A nanobody against a bacterial four-helix bundle protein

The surface the nanobody covered on this bacterial four-helix bundle protein was made up of a loop between two helices, the helix ends on either side of it, the C-terminal helix with its tail, and a short stretch near the N terminus. All structures and binding outcomes described here came from computed models of the complex, and none was measured.

Target sequence: MPKENILLDKSLQFAGRIVKLYKYLITTHKENIISKQIIRSGTSIGANINEGNYGSSRADFIAKMQIAQKETAETEYWIRLLHLSKYINEKEYEGLLKDCLDIKNLLTASLKTAKNINKLQ

Starting nanobody: EVQLVESGGGLVQPGGSLRLSCAASDYLSSFLWMGWYRQAPGKGREFVAAIDSKGSTDYADSVKGRFTISRDNSKNTVYLQMNSLRAEDTAVYYCAAMSRSNPAGPYWGQGTQVTVSS

The two are predicted to dock like this:
Amino acid sequence: MPKENILLDKSLQFAGRIVKLYKYLITTHKENIISKQIIRSGTSIGANINEGNYGSSRADFIAKMQIAQKETAETEYWIRLLHLSKYINEKEYEGLLKDCLDIKNLLTASLKTAKNINKLQ
Amino acid sequence: EVQLVESGGGLVQPGGSLRLSCAASDYLSSFLWMGWYRQAPGKGREFVAAIDSKGSTDYADSVKGRFTISRDNSKNTVYLQMNSLRAEDTAVYYCAAMSRSNPAGPYWGQGTQVTVSS
Repeated sequence: MPKENILLDKSLQFAGRIVKLYKYLITTHKENIISKQIIRSGTSIGANINEGNYGSSRADFIAKMQIAQKETAETEYWIRLLHLSKYINEKEYEGLLKDCLDIKNLLTASLKTAKNINKLQ
Repeated sequence: EVQLVESGGGLVQPGGSLRLSCAASDYLSSFLWMGWYRQAPGKGREFVAAIDSKGSTDYADSVKGRFTISRDNSKNTVYLQMNSLRAEDTAVYYCAAMSRSNPAGPYWGQGTQVTVSS
């Protein structure tokens, strides 16, 4: 069986990046408030995607992807706040934001095809 | 790579019945949903019926009450039972399966011809 799951793979890689960011924030900046928010939201994206892939109905899959979509939006906000507040530099900000937006776009595509079976060509 | 193979098409008189089969090269549980679409000459492909991994079904209004989609996990096969066939059901019928892991779109079979004619 093919093991390819681009959305799950990207969200897991992103979660790993968020763990590294969390460690950096708490050790280097002693920032313990925003870091707790972004670690929760940033790792929940892939967790919900993973749940949606296991034995679920179409309706449950859609619900889990929508939760992942919400967590992605929240994580984007925290990335922008960390940059605005000077906790991350421009290079790290651009990389984090790109990865986050890539996941946002993949979730939108996944939801579109799962929701709109009557419009597939 | 997933392969879908349709069978069961043919020529039938109005009011008749046919049962289409779609055999998948992978376990049905690996798909979010499987379904049937059809394309009449000169027309676009249209949705007919779908079934998800838990057995929930959806039908186009034009086929409700006449067509029944079902699945047999042990044979990796999805069926479309078509009753009370009409001339307007004449089309190439395509099986489709949507992977949980690949959002780019469903896999498609090659199609099987259904012709309803006196």

Residues are numbered sequentially along each chain, with no antibody numbering scheme. In the starting model, the binder's CDR1 lay against target R58, F61 and the C-terminal region, and CDR2 followed target S56 to R58. CDR3 reached from the target's N terminus to its last helix, while framework residues Y37 and F47 met the target's tail around I117. Each trial edited the baseline, meaning the best design up to that point.

Trial 1. For variant L32I/W33D/K54G, predicted target affinity was lower than the baseline's. In CDR1, L32 had rested against target R58, F61 and A114, and W33 against R58, I117 and L120. K54 in CDR2 had touched target S56 and S57. The variant could not be placed reliably on the target. Putting a small, charged side chain beside I117 and L120 was a plausible cost, but the three edits could not be separated.

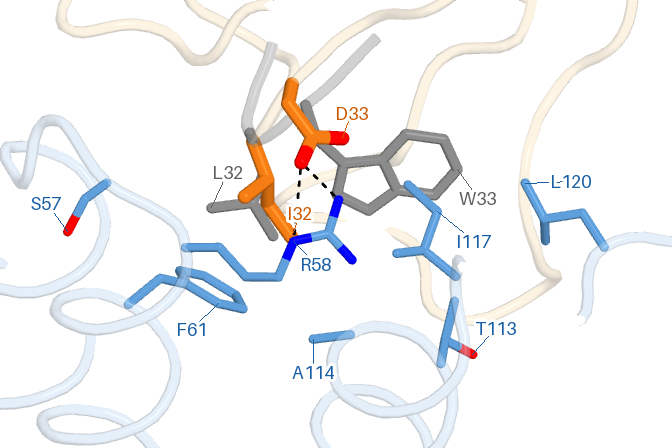
The L32I/W33D edits near target R58, F61, I117 and L120, with old side chains in gray, new ones in orange and target residues in blue. Dashes in these pictures mark polar contacts in a single prediction; a bond that most other predictions lack is treated as absent in the text.

Trial 2. In the D52Y variant, the modelled association with the target was weaker than in the baseline. D52 in CDR2 had fitted against target S57 and R58 and hydrogen-bonded to the R58 backbone. No dependable pose emerged with tyrosine, probably because a bulky ring could not stand in for a compact carboxylate so close to the target's main chain.

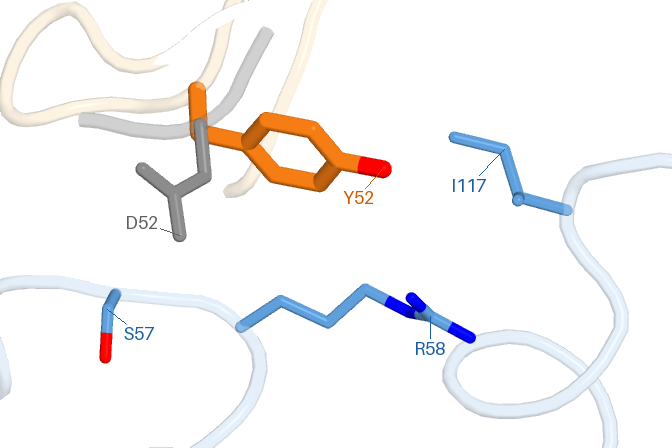
The D52Y edit with target S57, R58 and I117.

Trial 3. Set against the baseline, W33P came out worse in predicted binding. The tryptophan had spanned target R58, I117 and L120, and without it the docking was uncertain. Proline offers little of that reach and constrains the backbone, either of which could have mattered.

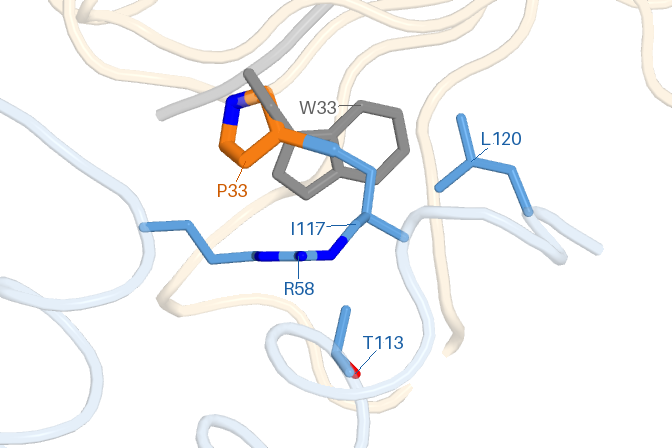
The W33P edit with target R58, T113, I117 and L120.

Trial 4. With D26F/W33S present, the binder's hold was predicted to loosen. D26 in CDR1 had made no consistent target contact, whereas serine at 33 removed the ring lying against target I117 and L120. The variant had no well-defined binding mode. Position 33 was the likelier cause, although serine was not tested alone.

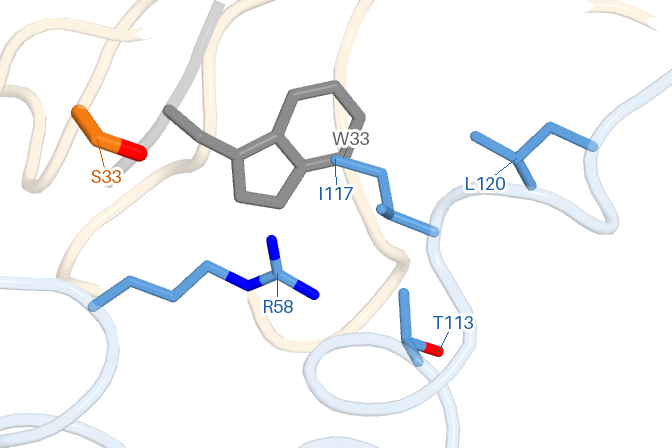
The W33S edit with target R58, T113, I117 and L120.

Trial 5. After D58I/S101G, the computed affinity was lower. The binder's D58, in CDR2, had only grazed target I117, while S101 in CDR3 had hydrogen-bonded to the backbone of target E4 and touched N5. Glycine gave up the hydroxyl and isoleucine removed a negative charge, but with no trustworthy model of the complex, the cause remained open.

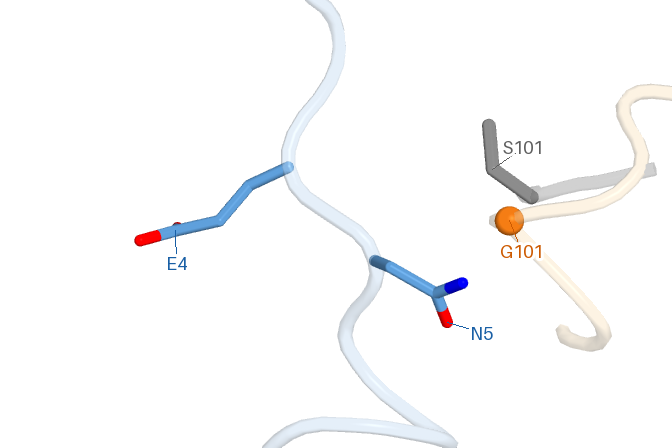
The S101G edit with target E4 and N5.

Trial 6. Variant D52Q/K54Q had lower predicted affinity than the baseline. Both CDR2 residues had lain along the target's S56 to R58 stretch, and the variant did not settle into a clear pose. Glutamine is longer than aspartate and uncharged, so it may have disrupted the bond from position 52 to the target's R58 backbone. That would agree with D52Y, though K54Q could also have contributed.

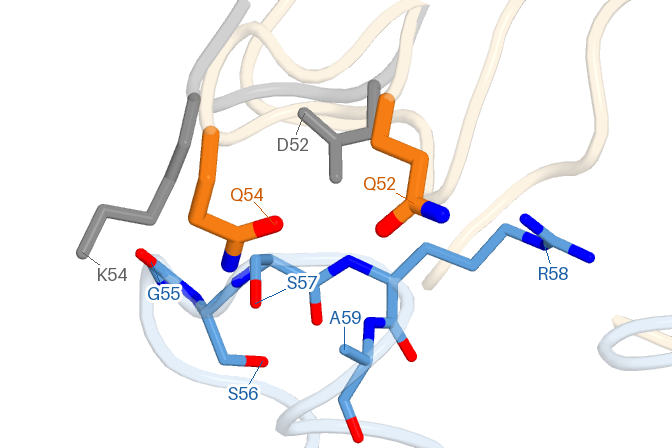
The D52Q/K54Q variant laid onto the earlier design's pose, with target G55 to A59.

Trial 7. In the M98D variant, modelled binding was weaker than in the baseline. M98 in CDR3 had leaned on target T113 in the C-terminal helix. The aspartate variant could not be positioned with confidence, which suggested that this spot was poorly suited to a short, charged group that is costly to strip of water.

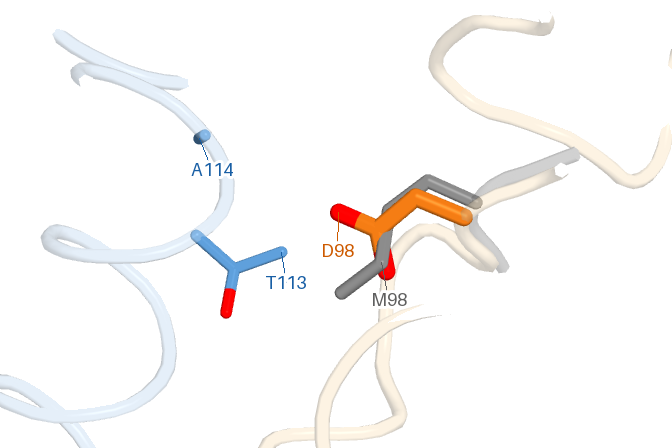
The M98D edit with target T113 and A114.

Trial 8. Compared with the baseline, W33D/M98I was predicted to bind worse. It replaced the binder side chains that had covered target R58, I117, L120 and T113, and no reliable arrangement was found. Since aspartate again displaced the ring at 33, the result said little about isoleucine at 98.

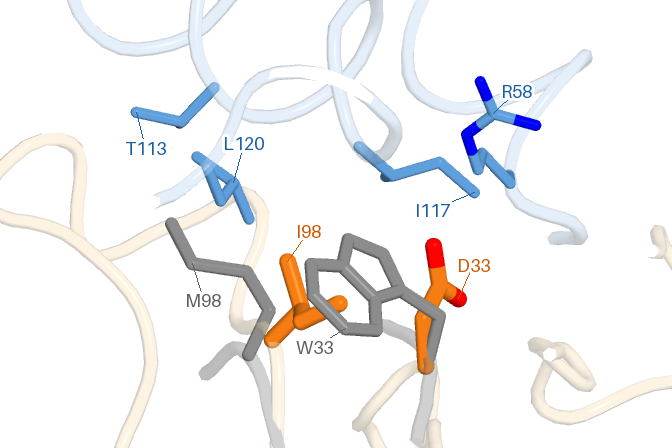
The W33D/M98I variant laid onto the earlier design's pose, with target R58, T113, I117 and L120.

Trial 9. With W33Y present, the binder's hold was predicted to tighten. Tyrosine kept the tryptophan's contacts with target R58, I117 and L120 and added a hydrogen bond to the T113 backbone. Elsewhere, binder D58 closed against target I117 and framework W108 reached target L120. The site appeared to suit an aromatic ring with a polar tip, and W33Y entered the baseline.

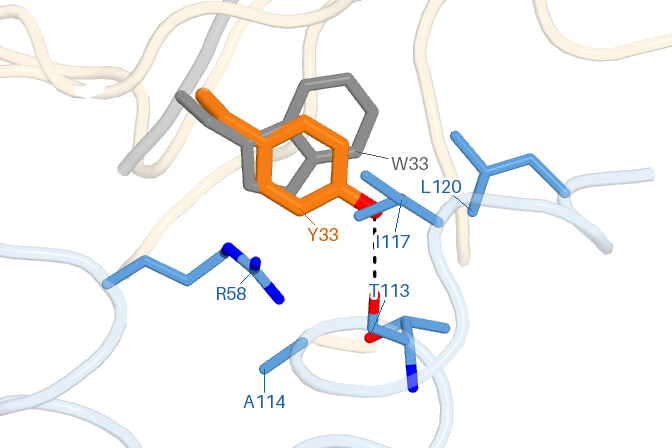
The W33Y edit with target R58, T113, A114, I117 and L120.

Trial 10. After L32I/M98L, the predicted affinity was higher. I32 stayed against target R58 and F61 but no longer touched A114, which L98 picked up alongside T113. Binder P103 also gained contact with target F61. The two branched side chains seemed to share this largely nonpolar patch more effectively, though neither could be credited alone. Both were carried forward.

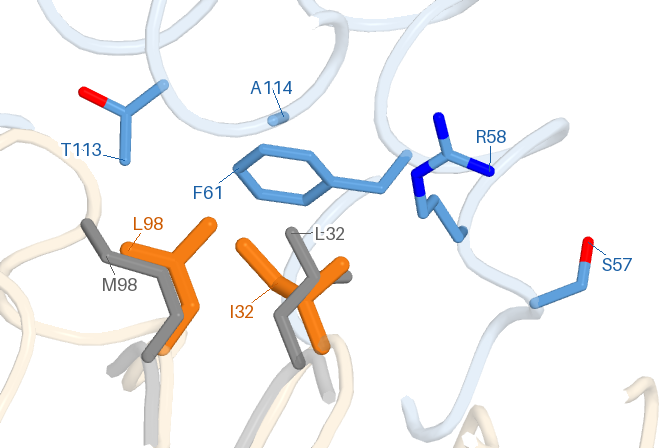
The L32I/M98L edits with target R58, F61, T113 and A114.

Trial 11. For variant R100Y, computed affinity was higher than the baseline's. In CDR3, R100 had touched target N53 and S56, hydrogen-bonding to the G52 and S56 backbones and the S56 side chain. Of those bonds, tyrosine kept only the link to the S56 backbone, but it lay against target N53, G55 and F61. Binder P106 also met target T113. Contact between the ring and F61 may have outweighed the lost polar bonds, and the edit was kept.

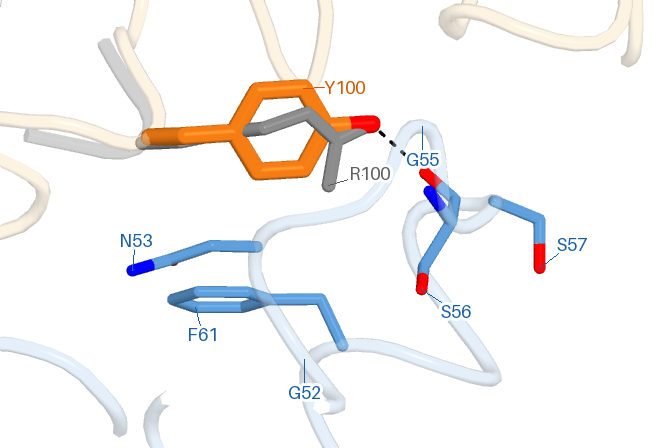
The R100Y edit with target G52, N53, G55, S56 and F61.

Trial 12. In the P103S variant, the modelled interaction was far weaker than in the baseline. P103 had nestled against target F61 and S110, and serine left the docking unresolved. The proline probably supplied both a nonpolar surface for F61 and a restraint on the shape of CDR3, and serine would offer neither.

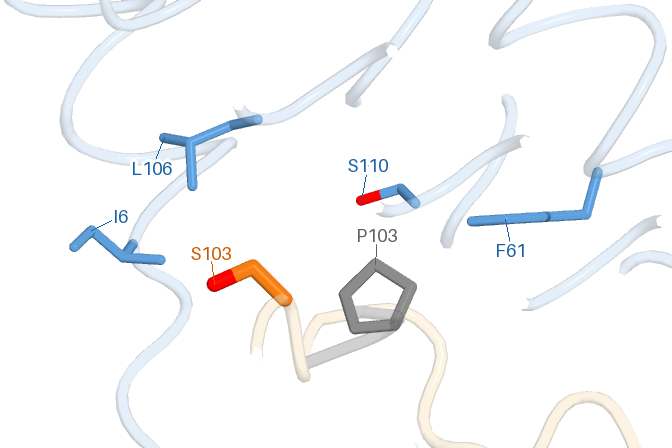
The P103S variant laid onto the earlier design's pose, with target I6, F61, L106 and S110.

Trial 13. Relative to the baseline, Y33F/L98R fared far worse in predicted binding, and its pose was unreliable. Y33 had covered target R58, I117 and L120, and L98 had covered T113 and A114. Phenylalanine removed a hydroxyl, while arginine brought a long, charged chain to a nonpolar contact. Trouble with charge at 98 would fit M98D, but the lost hydroxyl could not be excluded.

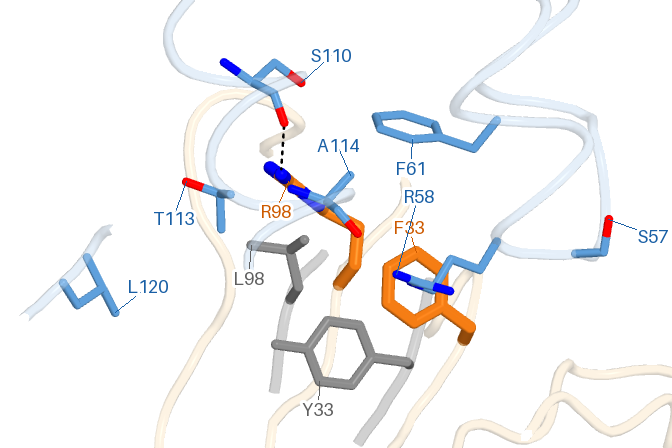
The Y33F/L98R edits with target R58, F61, T113, A114 and L120.

Trial 14. With S101V present, the binder's grip was predicted to loosen greatly. S101 had touched target N5, whereas valine met K3 and E4. Further along CDR3, A104 lost target A109 and P106 lost T113, although the A104 backbone gained a hydrogen bond to T113. A branched, nonpolar residue at this polar edge may have shifted the loop, but these modest changes did not fully explain so large a drop.

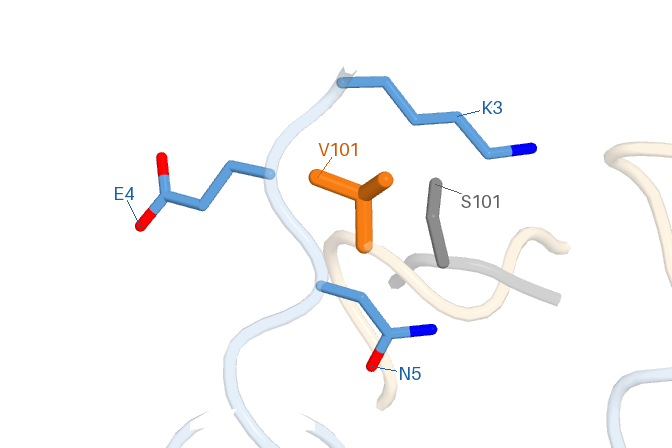
The S101V edit with target K3, E4 and N5.

Trial 15. After S101T/A104P, the predicted affinity was much lower. S101 had been next to target N5 and A104 next to A109, and the variant yielded no credible pose. Threonine branches as valine does, and a proline directly after P103 would further constrain CDR3. Either might have distorted the loop.

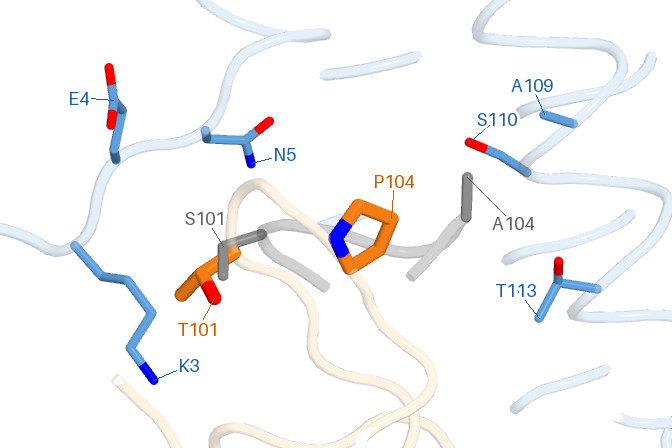
The S101T/A104P variant laid onto the earlier design's pose, with target K3 to N5, A109, S110 and T113.

Trial 16. Variant D26Y/I32W had far lower computed affinity than the baseline and could not be docked convincingly. By this stage binder D26 had formed a salt bridge with target K3, which tyrosine could not preserve. Tryptophan may also have been too large for the space I32 occupied against target R58 and F61. The two effects were not separated.

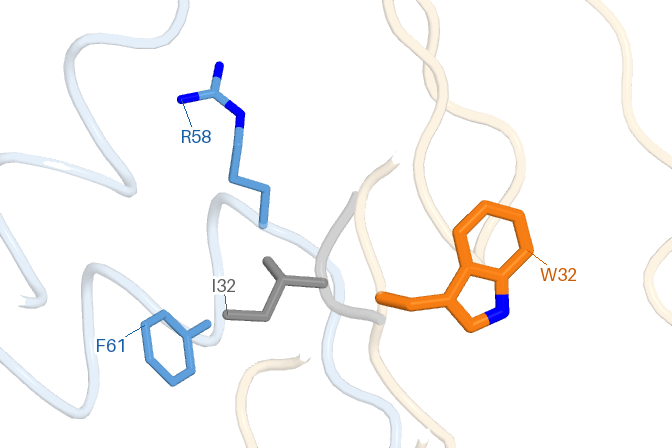
The I32W edit laid onto the earlier design's pose, with target R58 and F61.

Trial 17. In the S53H variant, modelled binding was weaker than in the baseline. S53 in CDR2 had hydrogen-bonded to the backbone of target S56, whereas histidine merely touched G55. Binder P106 lost target T113. The bond from Y33 to the T113 backbone, which had lapsed, returned, and the A104 backbone also bonded to T113. These gains did not compensate, suggesting that a small hydroxyl suited the target's loop better.

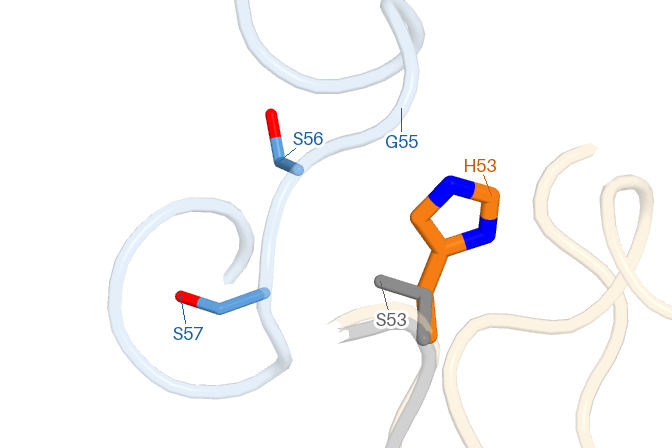
The S53H edit with target G55, S56 and S57.

Trial 18. Against the baseline, K54G/A104M/G105S came out better in predicted binding. K54 had touched target S57 and bonded to the G55 backbone, whereas G54 made a main-chain to main-chain hydrogen bond with S56. M104 kept alanine's contact with target A109 and extended to L106. Position 105 had no persistent contact before or after. Binder Y33 and S53 gained bonds to the target's T113 and S57 backbones, respectively. Y100 moved its bond from the target's S56 backbone to G55, and P106 lost T113. A closer CDR2 fit and wider coverage of the helix were both plausible reasons, and all three edits were kept.

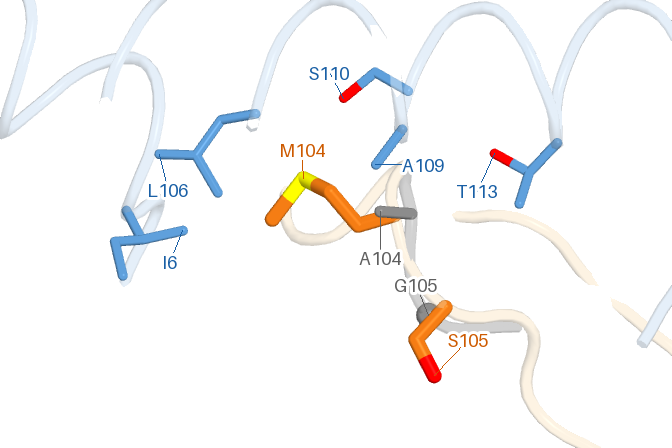
The A104M/G105S edits with target I6, L106, A109, S110 and T113.

That variant was the best design overall, carrying L32I/W33Y/K54G/M98L/R100Y/A104M/G105S. It was predicted to bind far better than the starting nanobody, with a confidently modelled interface.

Final nanobody: EVQLVESGGGLVQPGGSLRLSCAASDYLSSFIYMGWYRQAPGKGREFVAAIDSGGSTDYADSVKGRFTISRDNSKNTVYLQMNSLRAEDTAVYYCAALSYSNPMSPYWGQGTQVTVSS

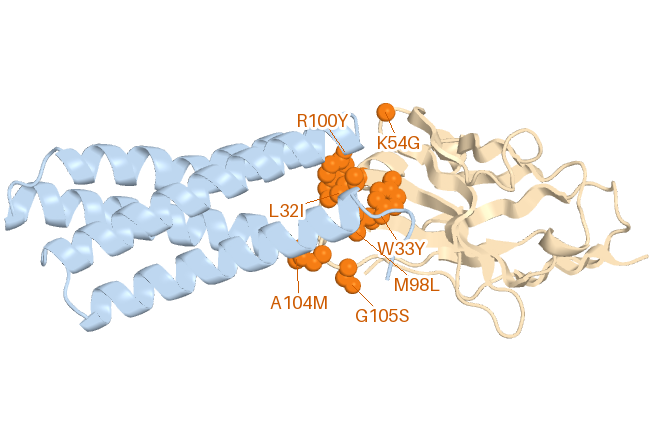
The whole final complex, with the target in pale blue, the binder in pale orange and side chains that differ from the start as orange spheres.

Taken together, the predictions favored nonpolar coverage of the target's F61 and C-terminal region, bordered by hydrogen bonds to its backbone. The clearest preferences were for tyrosine at binder position 33, across target R58, I117 and L120, and for tyrosine at 100 and proline at 103, both against target F61. Aliphatic I32, L98 and M104 filled out this surface, though each was favored only as part of a combined edit. Binder Y37, F47, P106 and W108 covered the target's tail but were never varied.

Along the target's G55 to R58 stretch, the models favored compact binder residues able to bond to the main chain: D52, S53 and, in combination with other edits, G54. Serine was preferred at 101, and binder D26 and D58 ended in salt bridges with target K3 and R58. The predictions argued against losing the ring at 33 or the proline at 103, adding charge at 98, enlarging 52 or 53, and placing a branched side chain at 101.